The target is the mRNA interferase YoeB from the Parcubacteria group, and the sequence used may be a single domain of it.

Target sequence: MRIFFTSRFERSFKGLVSQLQQLARMKIDLFRESPFHPTLHTHKLSNSELWAFSVDNKNRVIFRFQKDGEALLINIGDHSIYRKIA

Starting minibinder, 67 residues: MSLRDLAFELAIKLGKKAADYLPEEATYIIWEKLKEKAAKAKSKEEVLRAYEEVLKEADEAIKKQQQ

The site takes in the target's stretch from Ser34 to His41, the strand residues Trp51 and Phe65, and the loop residues Met1 and Asp68. The binder meets it with its first and second helices. All structures and binding outcomes here come from computation, not measurement. Each variant swaps binder residues and is compared with the reference, the best design so far.

Is this binder improved by swapping Phe8 to Trp?

Prediction: It appears so. On the first helix, Phe8 rests against only the target's Met1. The larger Trp also reaches target Pro35 and Gly69 and hydrogen-bonds to the Gly69 backbone, which Phe's side chain cannot do. These gains probably outweigh binder Ile12 losing touch with Pro35. This variant becomes the reference.

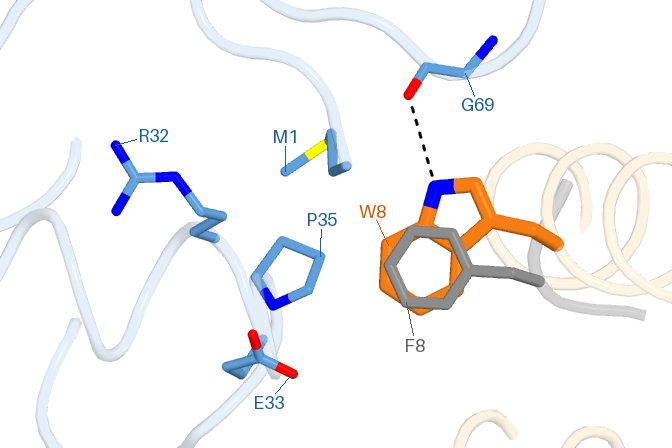
Phe8 to Trp near Met1, Pro35 and Gly69, with the old side chain gray, the new one orange and target residues blue. The close-ups each come from a single predicted structure, whose polar contacts are dashed; the description keeps to bonds found in a majority of the models.

Can you assess whether Glu9 to Ala with Trp31 to Tyr damages binding?

Prediction: It doesn't; binding is stable. Ala9 still touches the target's Asp68, without Glu's like charge, and Tyr31 on the second helix covers target Pro35 and Phe36 as Trp does. Binder Trp8 loses its hold on target Pro35 and Gly69, while binder Ile12 gains target Met1 and binder Glu32 hydrogen-bonds to target Ser34. Gains and losses may cancel, and the reference stays.

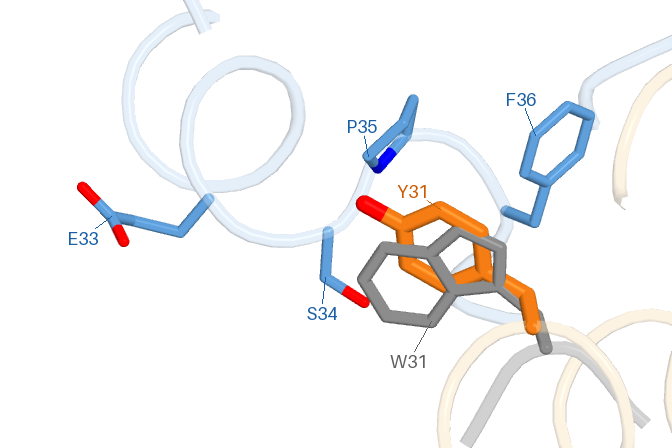
Trp31 to Tyr beside target Ser34, Pro35 and Phe36.

Could you tell me how binding shifts, if at all, with Glu32 to Ala?

Prediction: It doesn't shift appreciably. Glu32, on the second helix, only grazes the target's Ser34, and Ala makes no lasting contact, so there seems little to lose. The swap is not kept.

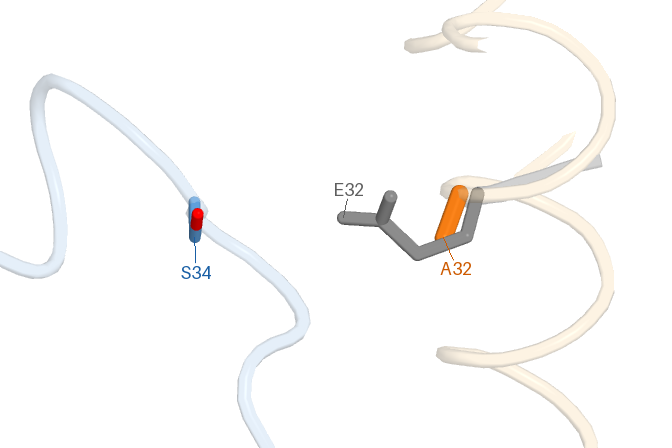
Glu32 to Ala near target Ser34.

Is the binder improved by Trp31 to Tyr alone?

Prediction: It appears not; little changes. Either ring lies against the target's Pro35 and Phe36. Again binder Glu32 gains a hydrogen bond to target Ser34 while binder Trp8 loses target Pro35 and Gly69, so these changes do not require Ala9. The reference keeps Trp31.

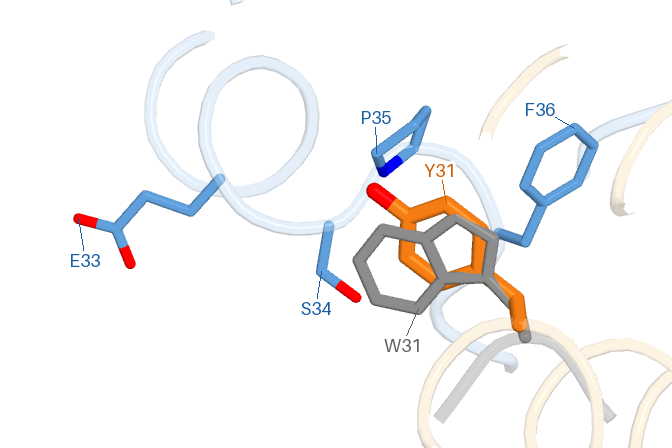
Trp31 to Tyr alone, beside target Pro35 and Phe36.

Can you assess whether Gly15 to Leu with Glu24 to His damages binding?

Prediction: It does; binding suffers badly. In the reference, Gly15 on the first helix just brushes the target's Phe36, and Glu24 on the second hydrogen-bonds to target His41. The variant cannot be placed on the target with confidence. Leu may crowd the interface, or His may be a poor partner for His41, but the pair cannot separate these causes. Both are dropped.

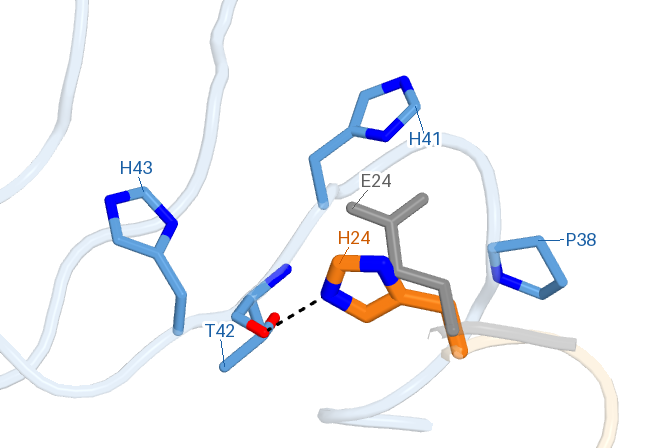
Glu24 to His near target Pro38 and His41.

How does binding shift, if at all, with Glu24 to Asp?

Prediction: It shifts upward. Asp keeps the hydrogen bond to the target's His41 but nestles against target Pro38, whereas Glu lies along His41 itself. The same acidic group on a shorter, less flexible side chain seems to fit this spot better. This is the new reference.

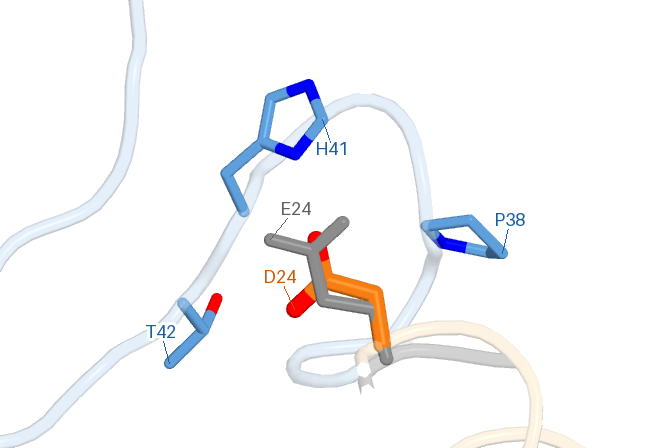
Glu24 to Asp beside target Pro38 and His41.

Is the binder improved by Glu9 to Tyr?

Prediction: It appears not; binding is about the same. Tyr leans on the target's Asp68 just as Glu does, and its ring finds no further partner. The reference is unchanged.

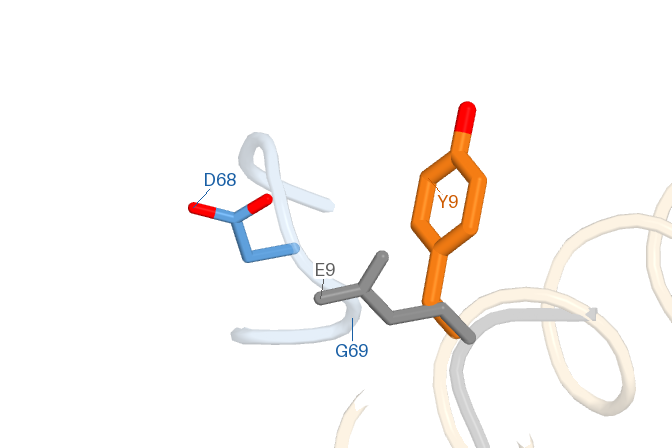
Glu9 to Tyr near target Asp68 and Gly69.

Can you assess whether Lys35 to Gln damages binding?

Prediction: It doesn't; binding holds steady. Lys35, on the second helix, makes only glancing contact with the target's Glu33, and Gln makes none that persists. The opposite charges apparently contribute little here. Lys35 stays.

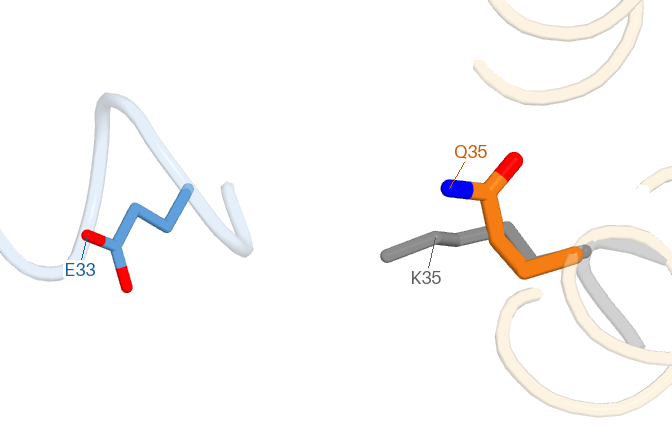
Lys35 to Gln near target Glu33.

How does binding shift, if at all, with Ile12 to Val, Lys13 to Leu and Gly15 to Pro?

Prediction: It shifts sharply downward. In the reference, Ile12 sits against the target's Phe65, Lys13 has no regular partner and Gly15 skims target Phe36. No reliable bound arrangement emerges for the variant. Proline tends to disrupt helices, making it a suspect, though Val also shortens a contacting side chain. None is kept.

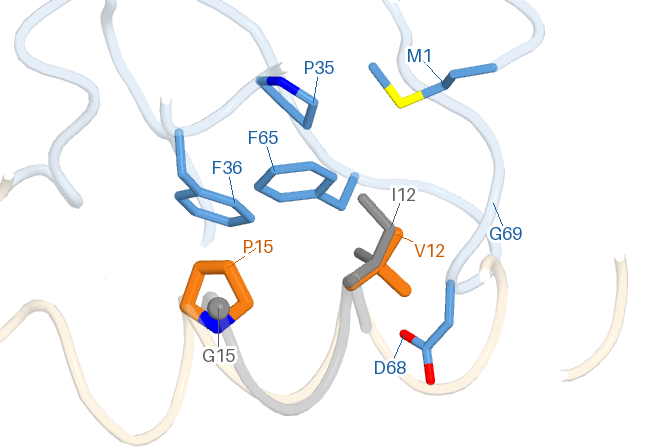
Ile12 to Val and Gly15 to Pro near target Phe36 and Phe65, with the variant laid onto the earlier design's pose.

Is the binder improved by Gly15 to Val?

Prediction: It appears not; binding worsens greatly. This swap alone leaves the binder without a dependable position on the target. Gly's faint contact with target Phe36 probably reflects a space too tight for a bulky side chain, which could also explain the Leu and Pro variants. Gly15 stays.

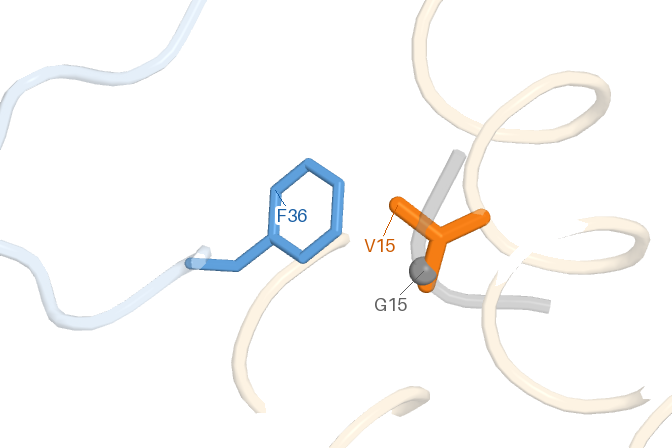
Gly15 to Val beside target Phe36.

Can you assess whether Ile12 to Glu, Glu25 to Asp and Lys35 to Met together damage binding?

Prediction: They do; binding suffers. Glu12 keeps Ile's contact with the target's Phe65 and adds Gly69, but puts a charge against a nonpolar ring. On the second helix, Asp25 grazes target Pro38 as Glu does, and Met35 loses Lys's faint touch on target Glu33. Binder Glu9 also leaves target Asp68. Glu12 is the likeliest cause, although it is not tested alone. All three are discarded.

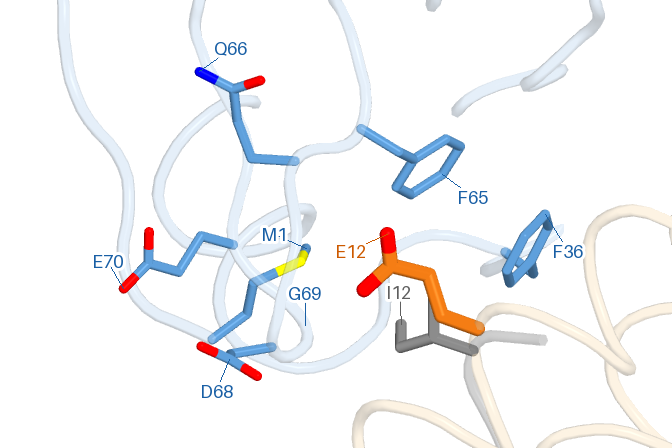
Ile12 to Glu near target Phe65, Asp68 and Gly69.

Could you tell me how binding shifts, if at all, with Lys13 to Arg?

Prediction: It doesn't really shift. Both side chains are positive, and neither settles against the target from this spot on the first helix. The reference stands.

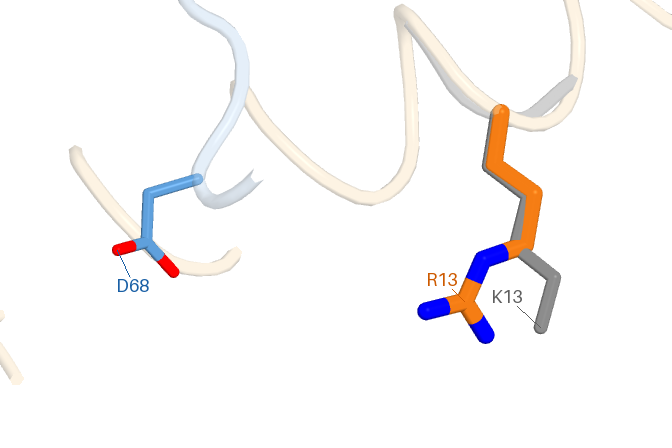
Lys13 to Arg, shown with target Asp68.

Is the binder improved by Gly15 to Met, Glu25 to Ile and Tyr28 to Val?

Prediction: It appears not; binding worsens greatly, and the variant's placement is uncertain. In the reference, Tyr28 on the second helix covers the target's His37 and Pro38, while Glu25 only skims Pro38. Losing the ring may hurt, but Met15 again puts bulk by target Phe36, which could be enough by itself. None is carried forward.

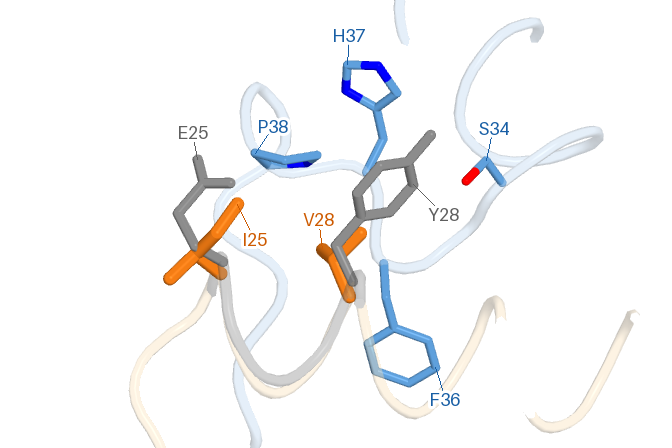
Tyr28 to Val and Glu25 to Ile near target Phe36, His37 and Pro38.

Can you assess whether Trp8 to Tyr damages binding?

Prediction: It does; binding suffers badly. Trp spans the target's Met1 and Pro35, whereas Tyr keeps only Met1, adding a hydrogen bond to its backbone. New contacts elsewhere, including a salt bridge from binder Asp5 to target Arg2, do not compensate. As with Phe, a single ring seems too small here, though the contacts do not fully explain so large a drop. Trp8 stays.

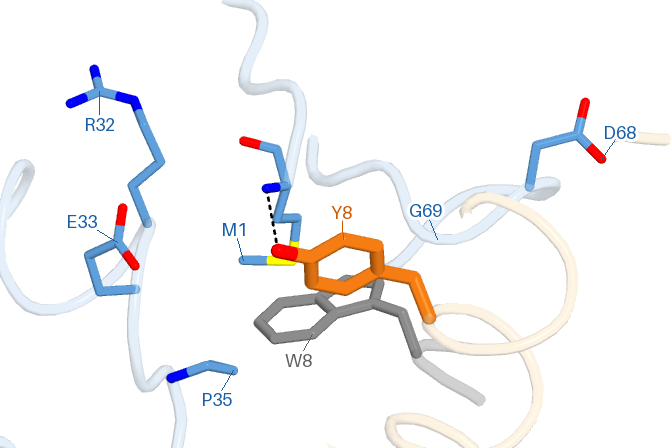
Trp8 to Tyr near target Met1, Pro35 and Gly69.

How does binding shift, if at all, with Lys13 to Glu and Trp31 to Phe?

Prediction: It shifts upward. Glu13, like Lys, has no lasting target contact, and Phe31 keeps Trp's contacts with target Pro35 and Phe36. The gains appear along the first helix: binder Asp5 forms a salt bridge with target Arg2, binder Glu9 hydrogen-bonds to the backbone of target Asp68, and binder Ile12 reaches target Met1. The binder may sit a little differently, but neither swap can be credited alone. Both enter the reference.

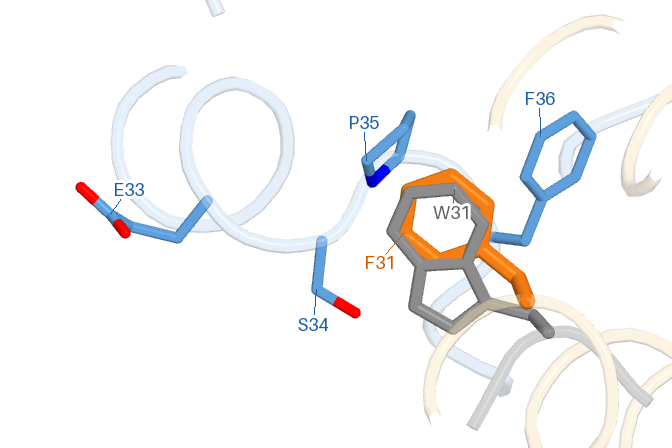
Trp31 to Phe beside target Pro35 and Phe36.

Is the binder improved by Ala7 to Gly, Glu9 to Ala and Asp20 to Glu?

Prediction: It appears so. All three lie on the first helix, and position 7 has no steady target contact either way. Ala9 gives up the backbone hydrogen bond to the target's Asp68 but stays in touch and removes the like charge. Asp20 scarcely reaches target Lys44, whereas the longer Glu lies against it and forms a salt bridge.

Binder Trp8 also regains its hydrogen bond to target Gly69, while the links from binder Asp5 to target Arg2 and binder Ile12 to target Met1 disappear. Better charge matching is a plausible explanation, though the swaps' separate shares are unknown. This variant becomes the reference.

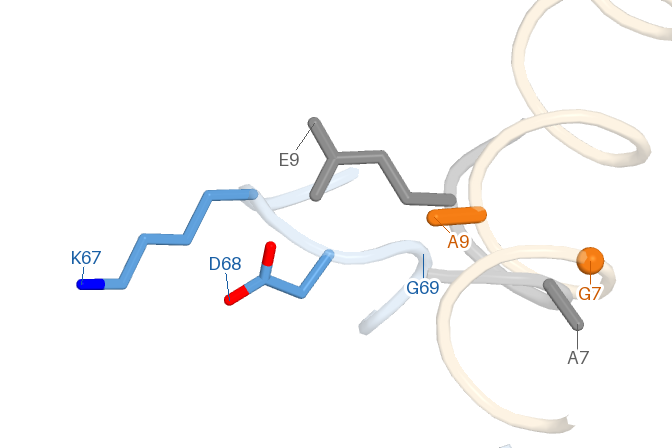
Glu9 to Ala and Ala7 to Gly near target Asp68 and Gly69.

Can you assess whether Glu25 to Lys damages binding?

Prediction: It doesn't; binding is stable. Either side chain merely brushes the target's Pro38, so reversing the charge seems to matter little. The reference keeps Glu25.

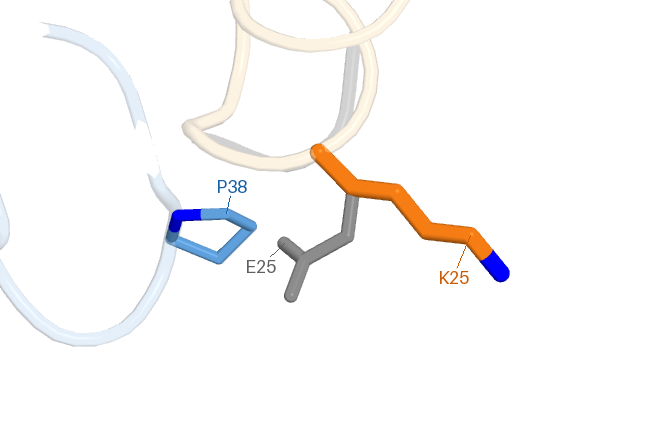
Glu25 to Lys near target Pro38.

The best design overall is that reference, which differs from the start by carrying Gly7, Trp8, Ala9, Glu13, Glu20, Asp24 and Phe31. It is predicted to bind far better, with a confidently modelled interface.

Final sequence: MSLRDLGWALAIELGKKAAEYLPDEATYIIFEKLKEKAAKAKSKEEVLRAYEEVLKEADEAIKKQQQ

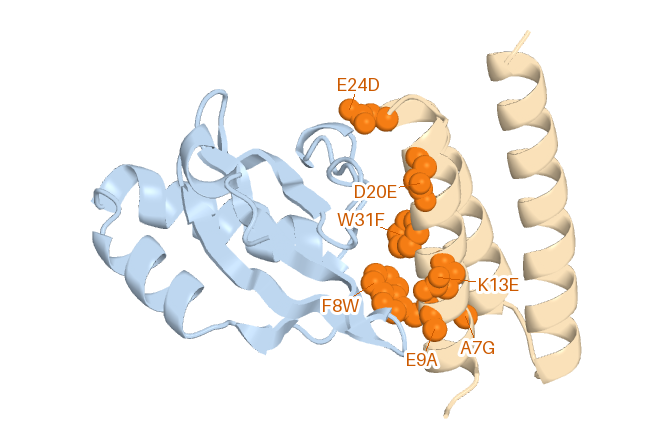
The final complex, with the target pale blue, the binder pale orange and side chains that differ from the start as orange spheres.

What does this target want from a binder?

The predictions favor a largely nonpolar contact surface with well-placed acidic groups. On the binder's first helix, they favor Trp8 to span target Met1, Pro35 and Gly69, nonpolar Ile12 against target Phe65, and Gly15 to leave room for target Phe36. Binder Lys16 against target Trp51 and Phe65, binder Ala19 against target Phe36 and Trp51, and binder Thr27 against Phe36 also carry the interface, although alternatives are untested.

On the second helix, the favored design lays aromatic rings at positions 28 and 31 across the target's Pro35 to Pro38, with Phe, Tyr and Trp all tolerated at 31. A short acid, binder Asp24, suits target His41. The longer binder Glu20 reaches target Lys44, and neutral binder Ala9 sits by target Asp68, though these two are supported only as part of a group. Binder positions 13, 25, 32 and 35 each tolerate the single swap tried there.

The predictions argue most strongly against a bulky residue at binder position 15 or Tyr in place of Trp8, and more tentatively against a charge at position 12.